Substitutions in a minibinder against a NusG-like domain

The surface that this binder covers is a patch of β-sheet, flanked by loops and the edge of a helix, on a NusG-like N-terminal domain-containing protein from Bacillota. The binder is an 80-residue miniprotein that meets it mainly through its first two helices. All structures and binding changes described here were predicted by computation rather than observed in experiments.

Target sequence: MAEKPKWYVVHTYSGYENKVKANLEKTVENRGLQEYIYDVQVPMEEVIENKNGKDKKTLRKKFPGYVLIKMLMNDDSWYIVRNTRGVTGFVGPGSKPVPPSEEEGETLGIV

Starting binder: SENYEGYSDDEKRKVIMAFFFDVFPGMSAFKALSYERELRKYLGFDEQIEVLKEIKKVPLENRKAEFEKRLEEIKKEKNQ

Each round made one or two substitutions in the best design so far and was compared with it. Substitutions always refer to the binder.

Round 1 tested Arg37→Tyr in helix 2. The arginine formed a salt bridge with target Glu45, hydrogen-bonded to the backbone of Lys62 and lay against Lys62 and Phe63. Predicted affinity was about the same, so the starting design stayed. Tyrosine contacted all three residues and hydrogen-bonded to Glu45, apparently an even trade. Elsewhere, binder Asp10 lost its contact with target Tyr13, and binder Lys14 its bond to the backbone of target Thr88.

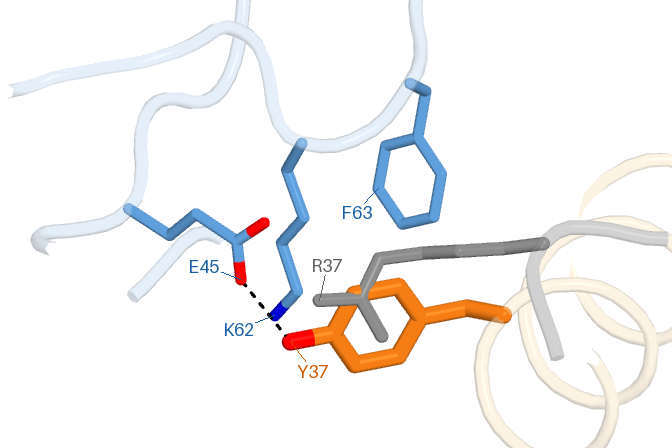
Arg37→Tyr, with the old side chain in gray, the new one in orange and target Glu45, Lys62 and Phe63 in blue. Here and below, any dashes link polar atoms that lie close in one sampled model; the text goes by what most predictions agree on, which may be fewer bonds.

Round 2 made Ala32→Leu, at a helix 2 position with no consistent target contact. The predicted effect was negative, and the binder could not be placed reliably on the target. The contacts do not explain why.

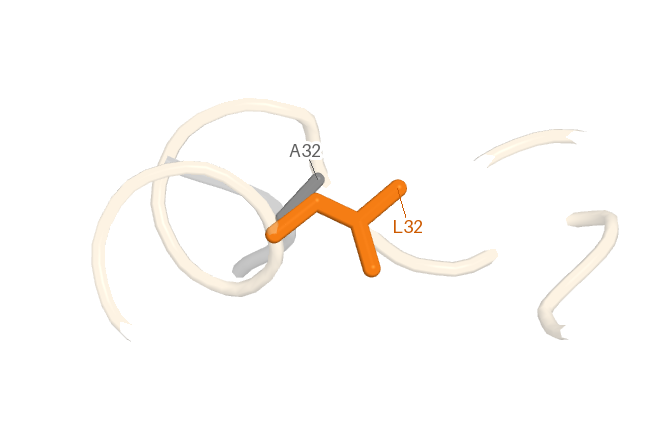
Ala32→Leu, with no target residue near enough to be drawn.

Round 3 combined Phe21→Leu and Phe30→Glu. Phe21, in helix 1, rested on the target loop of Val91, Gly92 and Pro93. Phe30, in helix 2, occupied a largely hydrophobic patch that includes target Trp7, Val9, Leu68, Pro100, Glu104 and Leu108. Predicted binding was far weaker, with no dependable model of the complex. Burying a negative charge beside target Glu104 is a likely cause, though either substitution could have contributed.

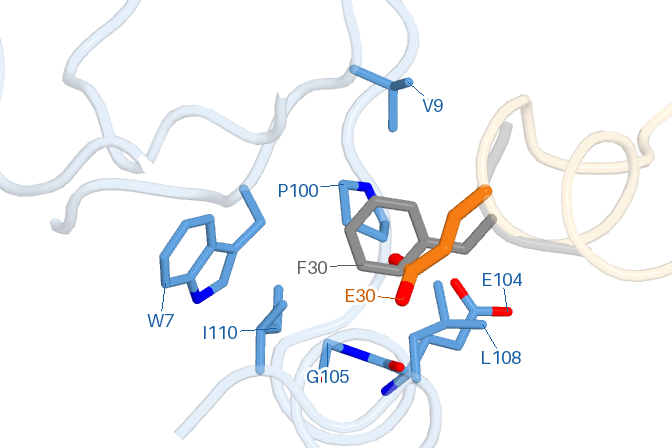
Phe30→Glu overlaid on the earlier pose, near target Trp7, Val9, Pro100, Glu104 and Leu108.

Round 4 paired Arg13→His with Phe30→Trp. Arg13, in helix 1, lay against target Tyr66, while Phe30 filled the hydrophobic patch. Predicted affinity fell sharply, and the binder's placement was uncertain. Tryptophan is hydrophobic but may be too large for this site; the histidine's share cannot be separated.

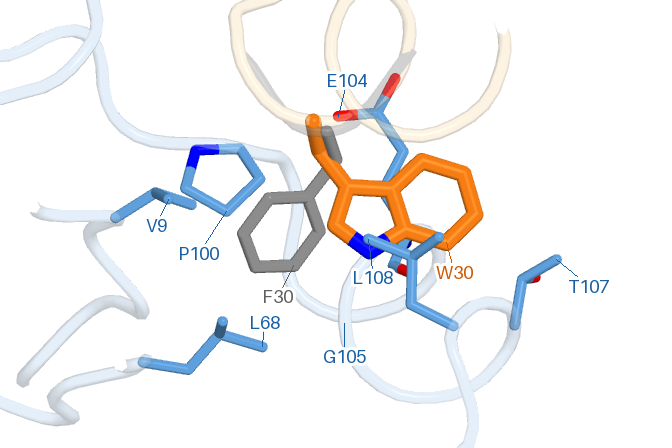
Phe30→Trp overlaid on the earlier pose, near target Val9, Leu68, Pro100, Glu104 and Leu108.

In round 5, Leu33→His changed a helix 2 residue nestled among target Val9, Phe63 and Tyr66. This substitution alone was expected to reduce affinity greatly, and no convincing complex emerged. Histidine's ring nitrogens need hydrogen-bond partners, which this mostly nonpolar site probably could not supply.

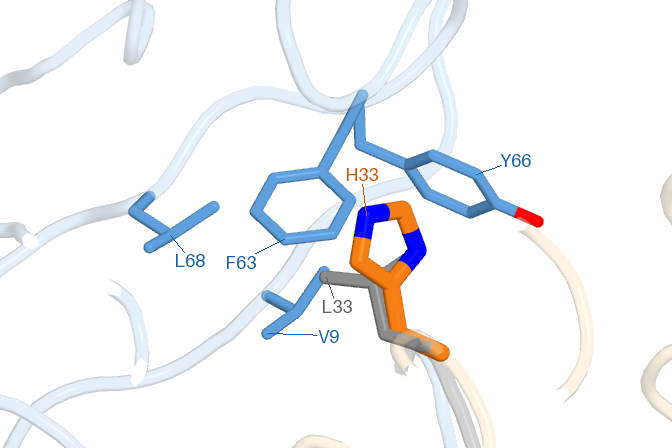
Leu33→His overlaid on the earlier pose, among target Val9, Phe63, Tyr66 and Leu68.

Round 6 tried Phe30→Lys, at the hydrophobic patch, with Arg40→Ile, where the arginine in helix 2 only grazed target Lys62, Pro64 and Tyr66. The predicted effect was strongly negative, leaving no reliable bound structure. A charge in the patch seems the likelier culprit, since Arg40 contributed so little contact.

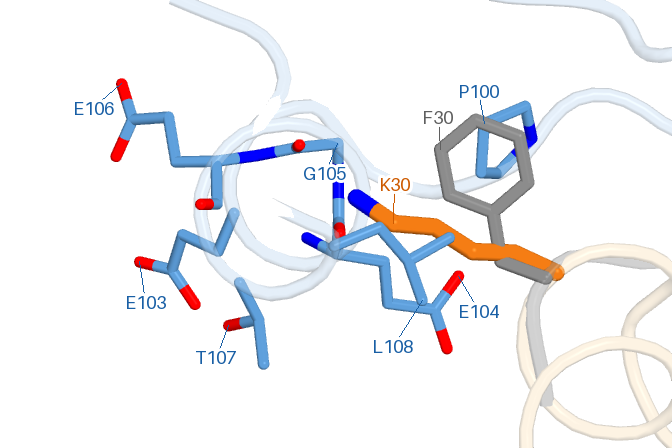
Phe30→Lys overlaid on the earlier pose, near target Pro100, Glu104 and Leu108.

Round 7 made Lys14→Tyr in helix 1. The lysine lay along target His11 and hydrogen-bonded to the backbone of Thr88. Predicted binding became much weaker, and the new contacts could not be modelled with confidence. A rigid ring may fit poorly where a slender, flexible chain had reached the target's loop.

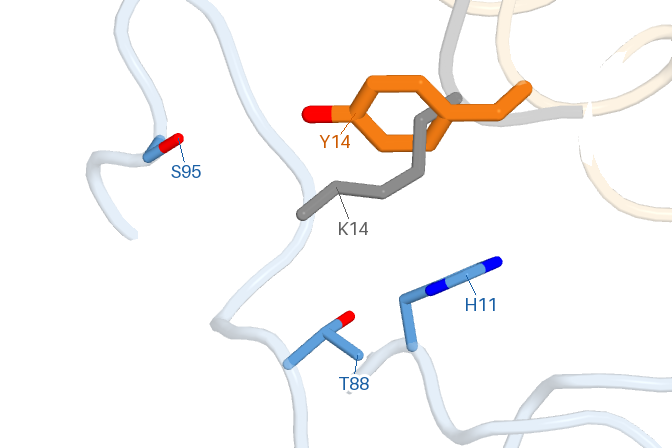
Lys14→Tyr beside target His11, Thr88 and Ser95.

Round 8 introduced Ser34→Lys in helix 2, where serine just brushed target Leu108. Predicted affinity rose, making this the best design so far. The lysine lay against Leu108, suggesting that its long hydrocarbon stem extended the hydrophobic contact while its charged tip could remain in water.

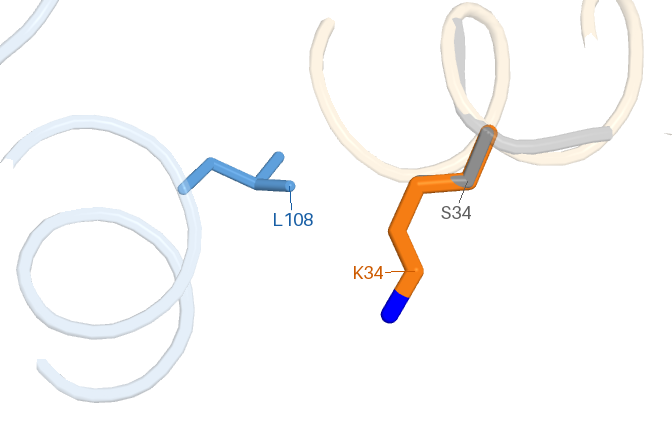
Ser34→Lys beside target Leu108.

Round 9, now with Lys34 in place, tested Arg40→Leu. The arginine made only glancing contact with target Lys62, Phe63 and Pro64. Predicted binding was essentially unchanged, and the substitution was not kept. Leucine found no lasting contact, consistent with a position at the margin of the interface.

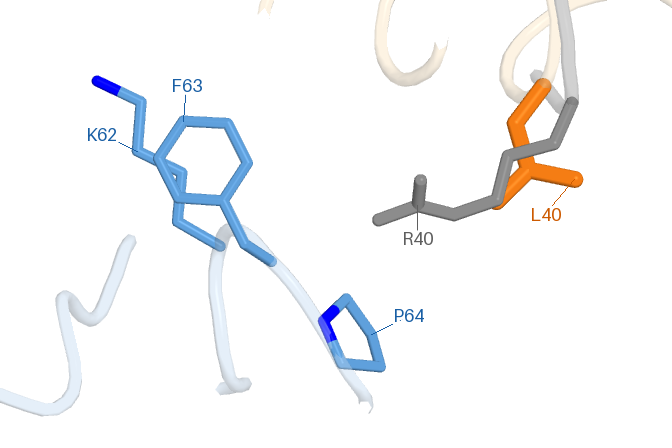
Arg40→Leu near target Lys62, Phe63 and Pro64.

Round 10 combined Ala29→Ser and Asn62→Asp. Ala29, in helix 2, touched target Val91, whereas Asn62, in helix 4, had no regular target partner. The predicted effect was neutral, and neither was retained. Serine kept the contact and added a hydrogen bond to the backbone of target Val98. That gain may have been offset elsewhere, as binder Asp10 lost its bonds to target Ser14 and binder Met17 its contact with target Tyr66.

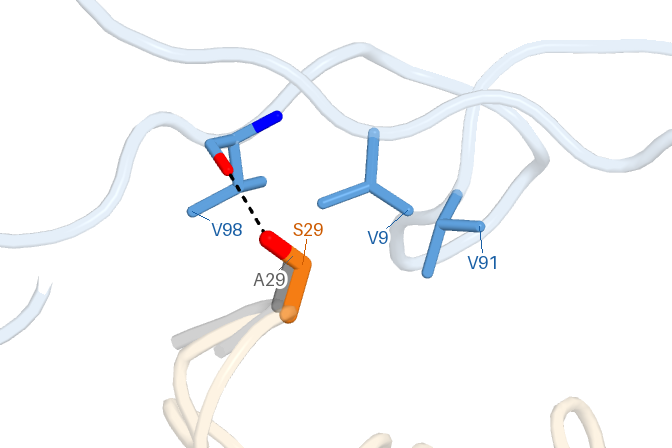
Ala29→Ser near target Val9, Val91 and Val98.

Round 11 joined Glu36→Arg to Arg37→Tyr in helix 2. Glu36 skimmed target Tyr66, and Arg37 engaged target Glu45, Lys62 and Phe63 as before. Predicted binding was stronger, and both substitutions were carried forward. Tyr37 again hydrogen-bonded to Glu45 and contacted all three residues, while Arg36 only grazed target Pro64 and Tyr66. Binder Ala29 gained contact with target Val9, and binder Lys34 lost its packing against Leu108. Because tyrosine alone had been neutral in the starting design, the gain may depend on Arg36 or on the combination; the contacts do not settle this.

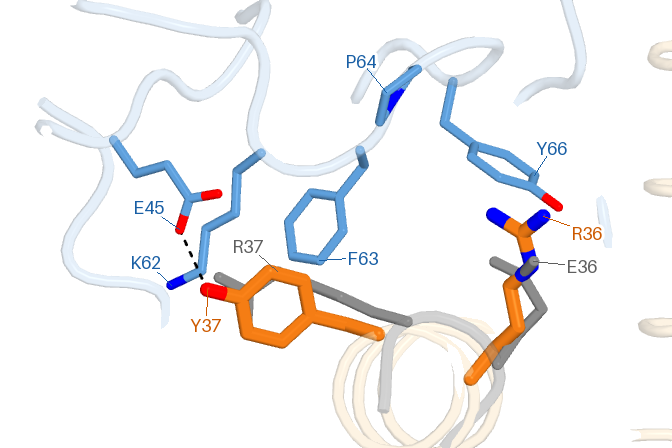
Glu36→Arg and Arg37→Tyr with target Glu45, Lys62, Phe63, Pro64 and Tyr66.

Round 12 tested Lys14→Thr, replacing a side chain that touched target His11 and Thr88 and bonded to the latter's backbone. Predicted affinity dropped steeply. Threonine scarcely reached His11, and binder Met17 also lost contact with that histidine. The backbone bond had disappeared in round 1 without a net penalty, so lysine's length and packing probably matter as well.

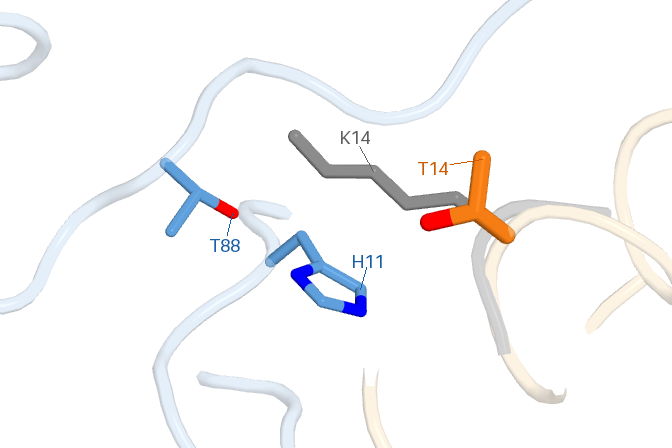
Lys14→Thr beside target His11 and Thr88.

Round 13 made Ala29→Arg and Phe30→Arg. In the best design so far, Ala29 sat against target Val9 and Val91, and Phe30 against target Pro100, Glu104 and Leu108. The pair was expected to reduce affinity severely and gave no trustworthy bound arrangement. Long, charged side chains probably crowded this mostly nonpolar surface, though neither was tested alone.

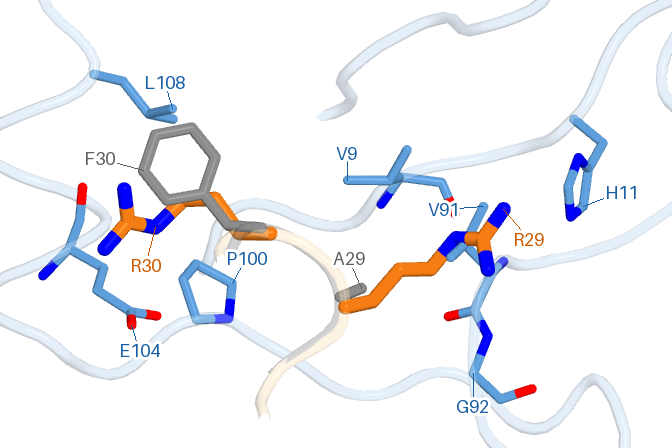
Ala29→Arg and Phe30→Arg overlaid on the earlier pose, near target Val9, Val91, Pro100, Glu104 and Leu108.

Round 14 paired Phe21→Ile with Arg36→Ile. Phe21 covered target Val91, Gly92 and Pro93, while Arg36 lightly touched target Pro64 and Tyr66. Predicted binding was weaker. Ile21 kept Gly92 and Pro93 but lost Val91, and Ile36 made no persistent contact. A flat ring may cover this loop better than a branched chain, but removing Arg36 could also have undone part of the earlier gain.

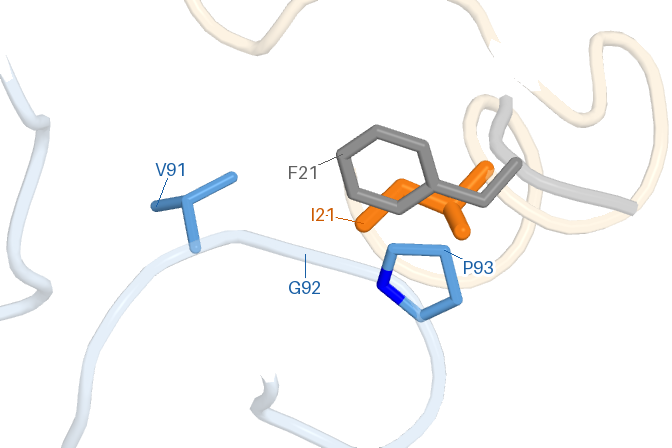
Phe21→Ile beside target Val91, Gly92 and Pro93.

Round 15 changed helix 1 with Lys14→Asp and Met17→Thr. Lys14 contacted target His11 and Thr88, and Met17 spanned target His11 and Tyr66. The predicted effect was large and negative. Asp14 hydrogen-bonded to His11 and Thr17 to Tyr66, but the link to Thr88 and methionine's packing were gone. Hydrogen bonds from short polar residues, which must shed water to form them, apparently could not replace the fit of the longer chains.

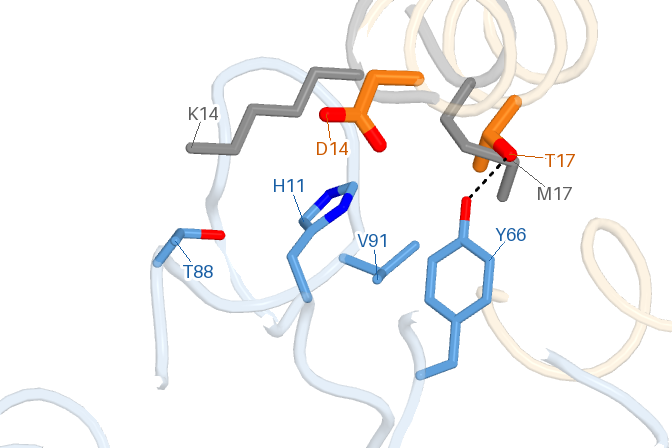
Lys14→Asp and Met17→Thr with target His11, Tyr66, Thr88 and Val91.

Round 16 combined Phe30→Ile with Gly44→Ser. Phe30 lay against target Pro100, Glu104 and Leu108, and Gly44 sat in a binder loop without stable target contact. The pair was expected to enhance affinity and became part of the best design so far. Ile30 contacted target Trp7 and Leu108, while Ser44 stayed unengaged. A compact hydrophobic residue may suit the patch better, although an indirect contribution from the serine cannot be excluded.

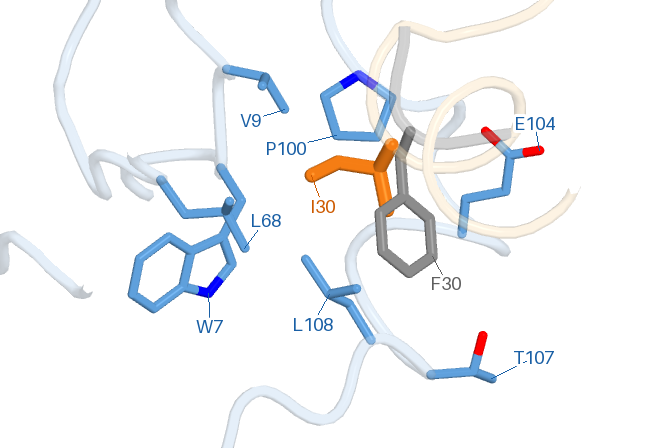
Phe30→Ile among target Trp7, Val9, Leu68, Pro100, Glu104 and Leu108.

Round 17 tested Asp10→Pro in helix 1. The aspartate rested against target Tyr13 and hydrogen-bonded to the backbone of Ser14. Predicted affinity fell a long way. Proline held neither contact, and binder Arg40 lost its packing against target Pro64. Each aspartate contact had been lost separately in a neutral round, so the cost may come from losing both, or from proline altering the helix.

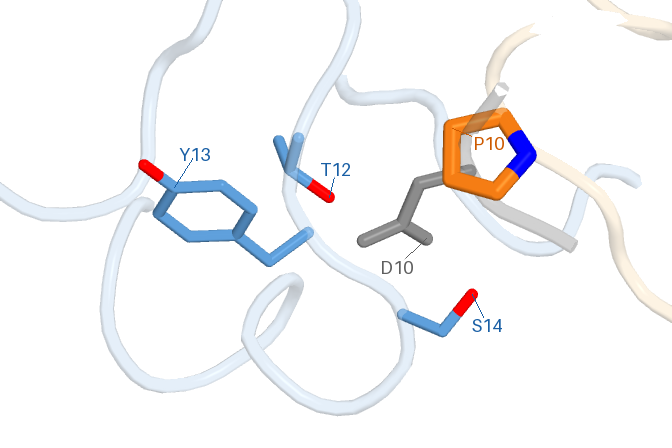
Asp10→Pro near target Thr12, Tyr13 and Ser14.

Round 18 made Asp10→Gln and Tyr37→Ile. Asp10 held target Tyr13 and Ser14, while Tyr37 bonded to target Glu45 and lay against Lys62 and Phe63. Predicted binding was far weaker. Gln10 bonded instead to target Thr88 and the backbone of Thr12, and Ile37 touched only Phe63. Both positions had given up earlier partners, and either loss could account for the result.

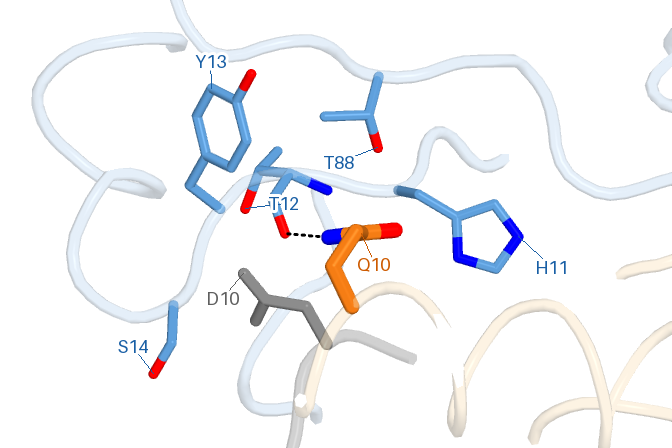
Asp10→Gln with target His11, Thr12, Tyr13, Ser14 and Thr88.

Round 19 paired Tyr37→Val with Arg40→Ala. Tyr37 contacted target Glu45, Lys62 and Phe63, and Arg40 by now rested on target Pro64. The predicted effect was strongly negative. Val37 retained only Phe63, and Ala40 had no regular contact. Like isoleucine, valine lacks the reach and polar group to engage Glu45, which may explain the fall, though shortening Arg40 could have added to it.

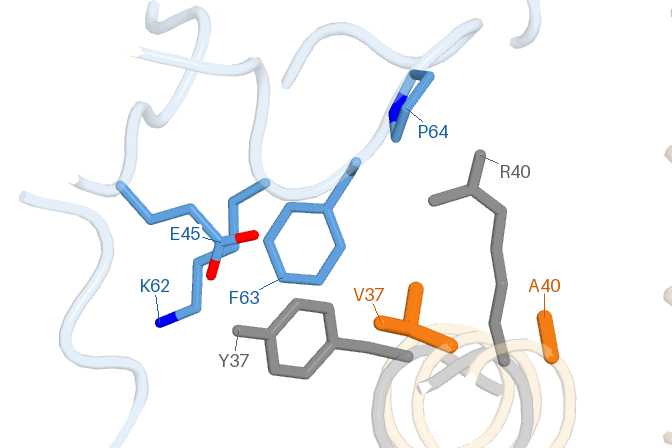
Tyr37→Val and Arg40→Ala with target Glu45, Lys62, Phe63 and Pro64.

The best design overall came from round 16 and carried Phe30→Ile, Ser34→Lys, Glu36→Arg, Arg37→Tyr and Gly44→Ser. Its predicted binding was far stronger than that of the starting design, and its interface was modelled with confidence.

Final binder: SENYEGYSDDEKRKVIMAFFFDVFPGMSAIKALKYRYELRKYLSFDEQIEVLKEIKKVPLENRKAEFEKRLEEIKKEKNQ

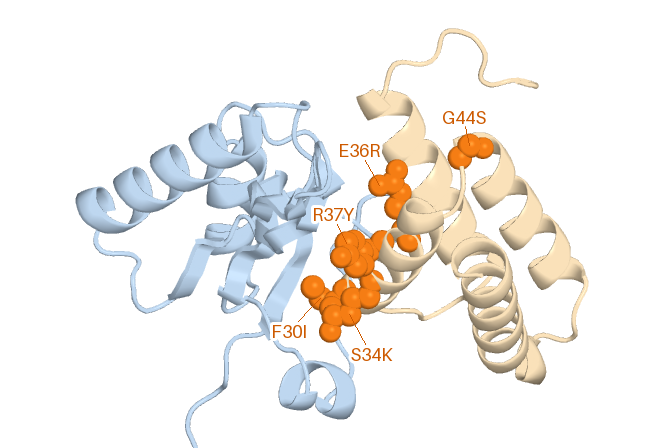
The final complex, with the target in pale blue, the binder in pale orange and the side chains that differ from the start as orange spheres.

Against this target, the predictions favor a hydrophobic center on helix 2: isoleucine at binder position 30 against target Trp7 and Leu108, leucine at 33 among target Val9, Phe63 and Tyr66, and a small residue at 29. Binder position 37 appears to need a long side chain that can both lie on target Phe63 and bond to Glu45, as tyrosine and arginine did. At the rim, lysine at 34 was favorable, as was arginine at 36 when introduced with Tyr37.

On helix 1, the predictions favor keeping binder Asp10 at the target's Tyr13 and Ser14 loop, the long, flexible Lys14 and Met17 around target His11, and Phe21 over target Val91 to Pro93. They argue against proline at binder position 10, short or aromatic replacements at 14, leucine at 32 and histidine at 33. With less certainty, because these substitutions came in pairs, they also argue against a charge or an oversized ring at 30 and a short, branched side chain at 37.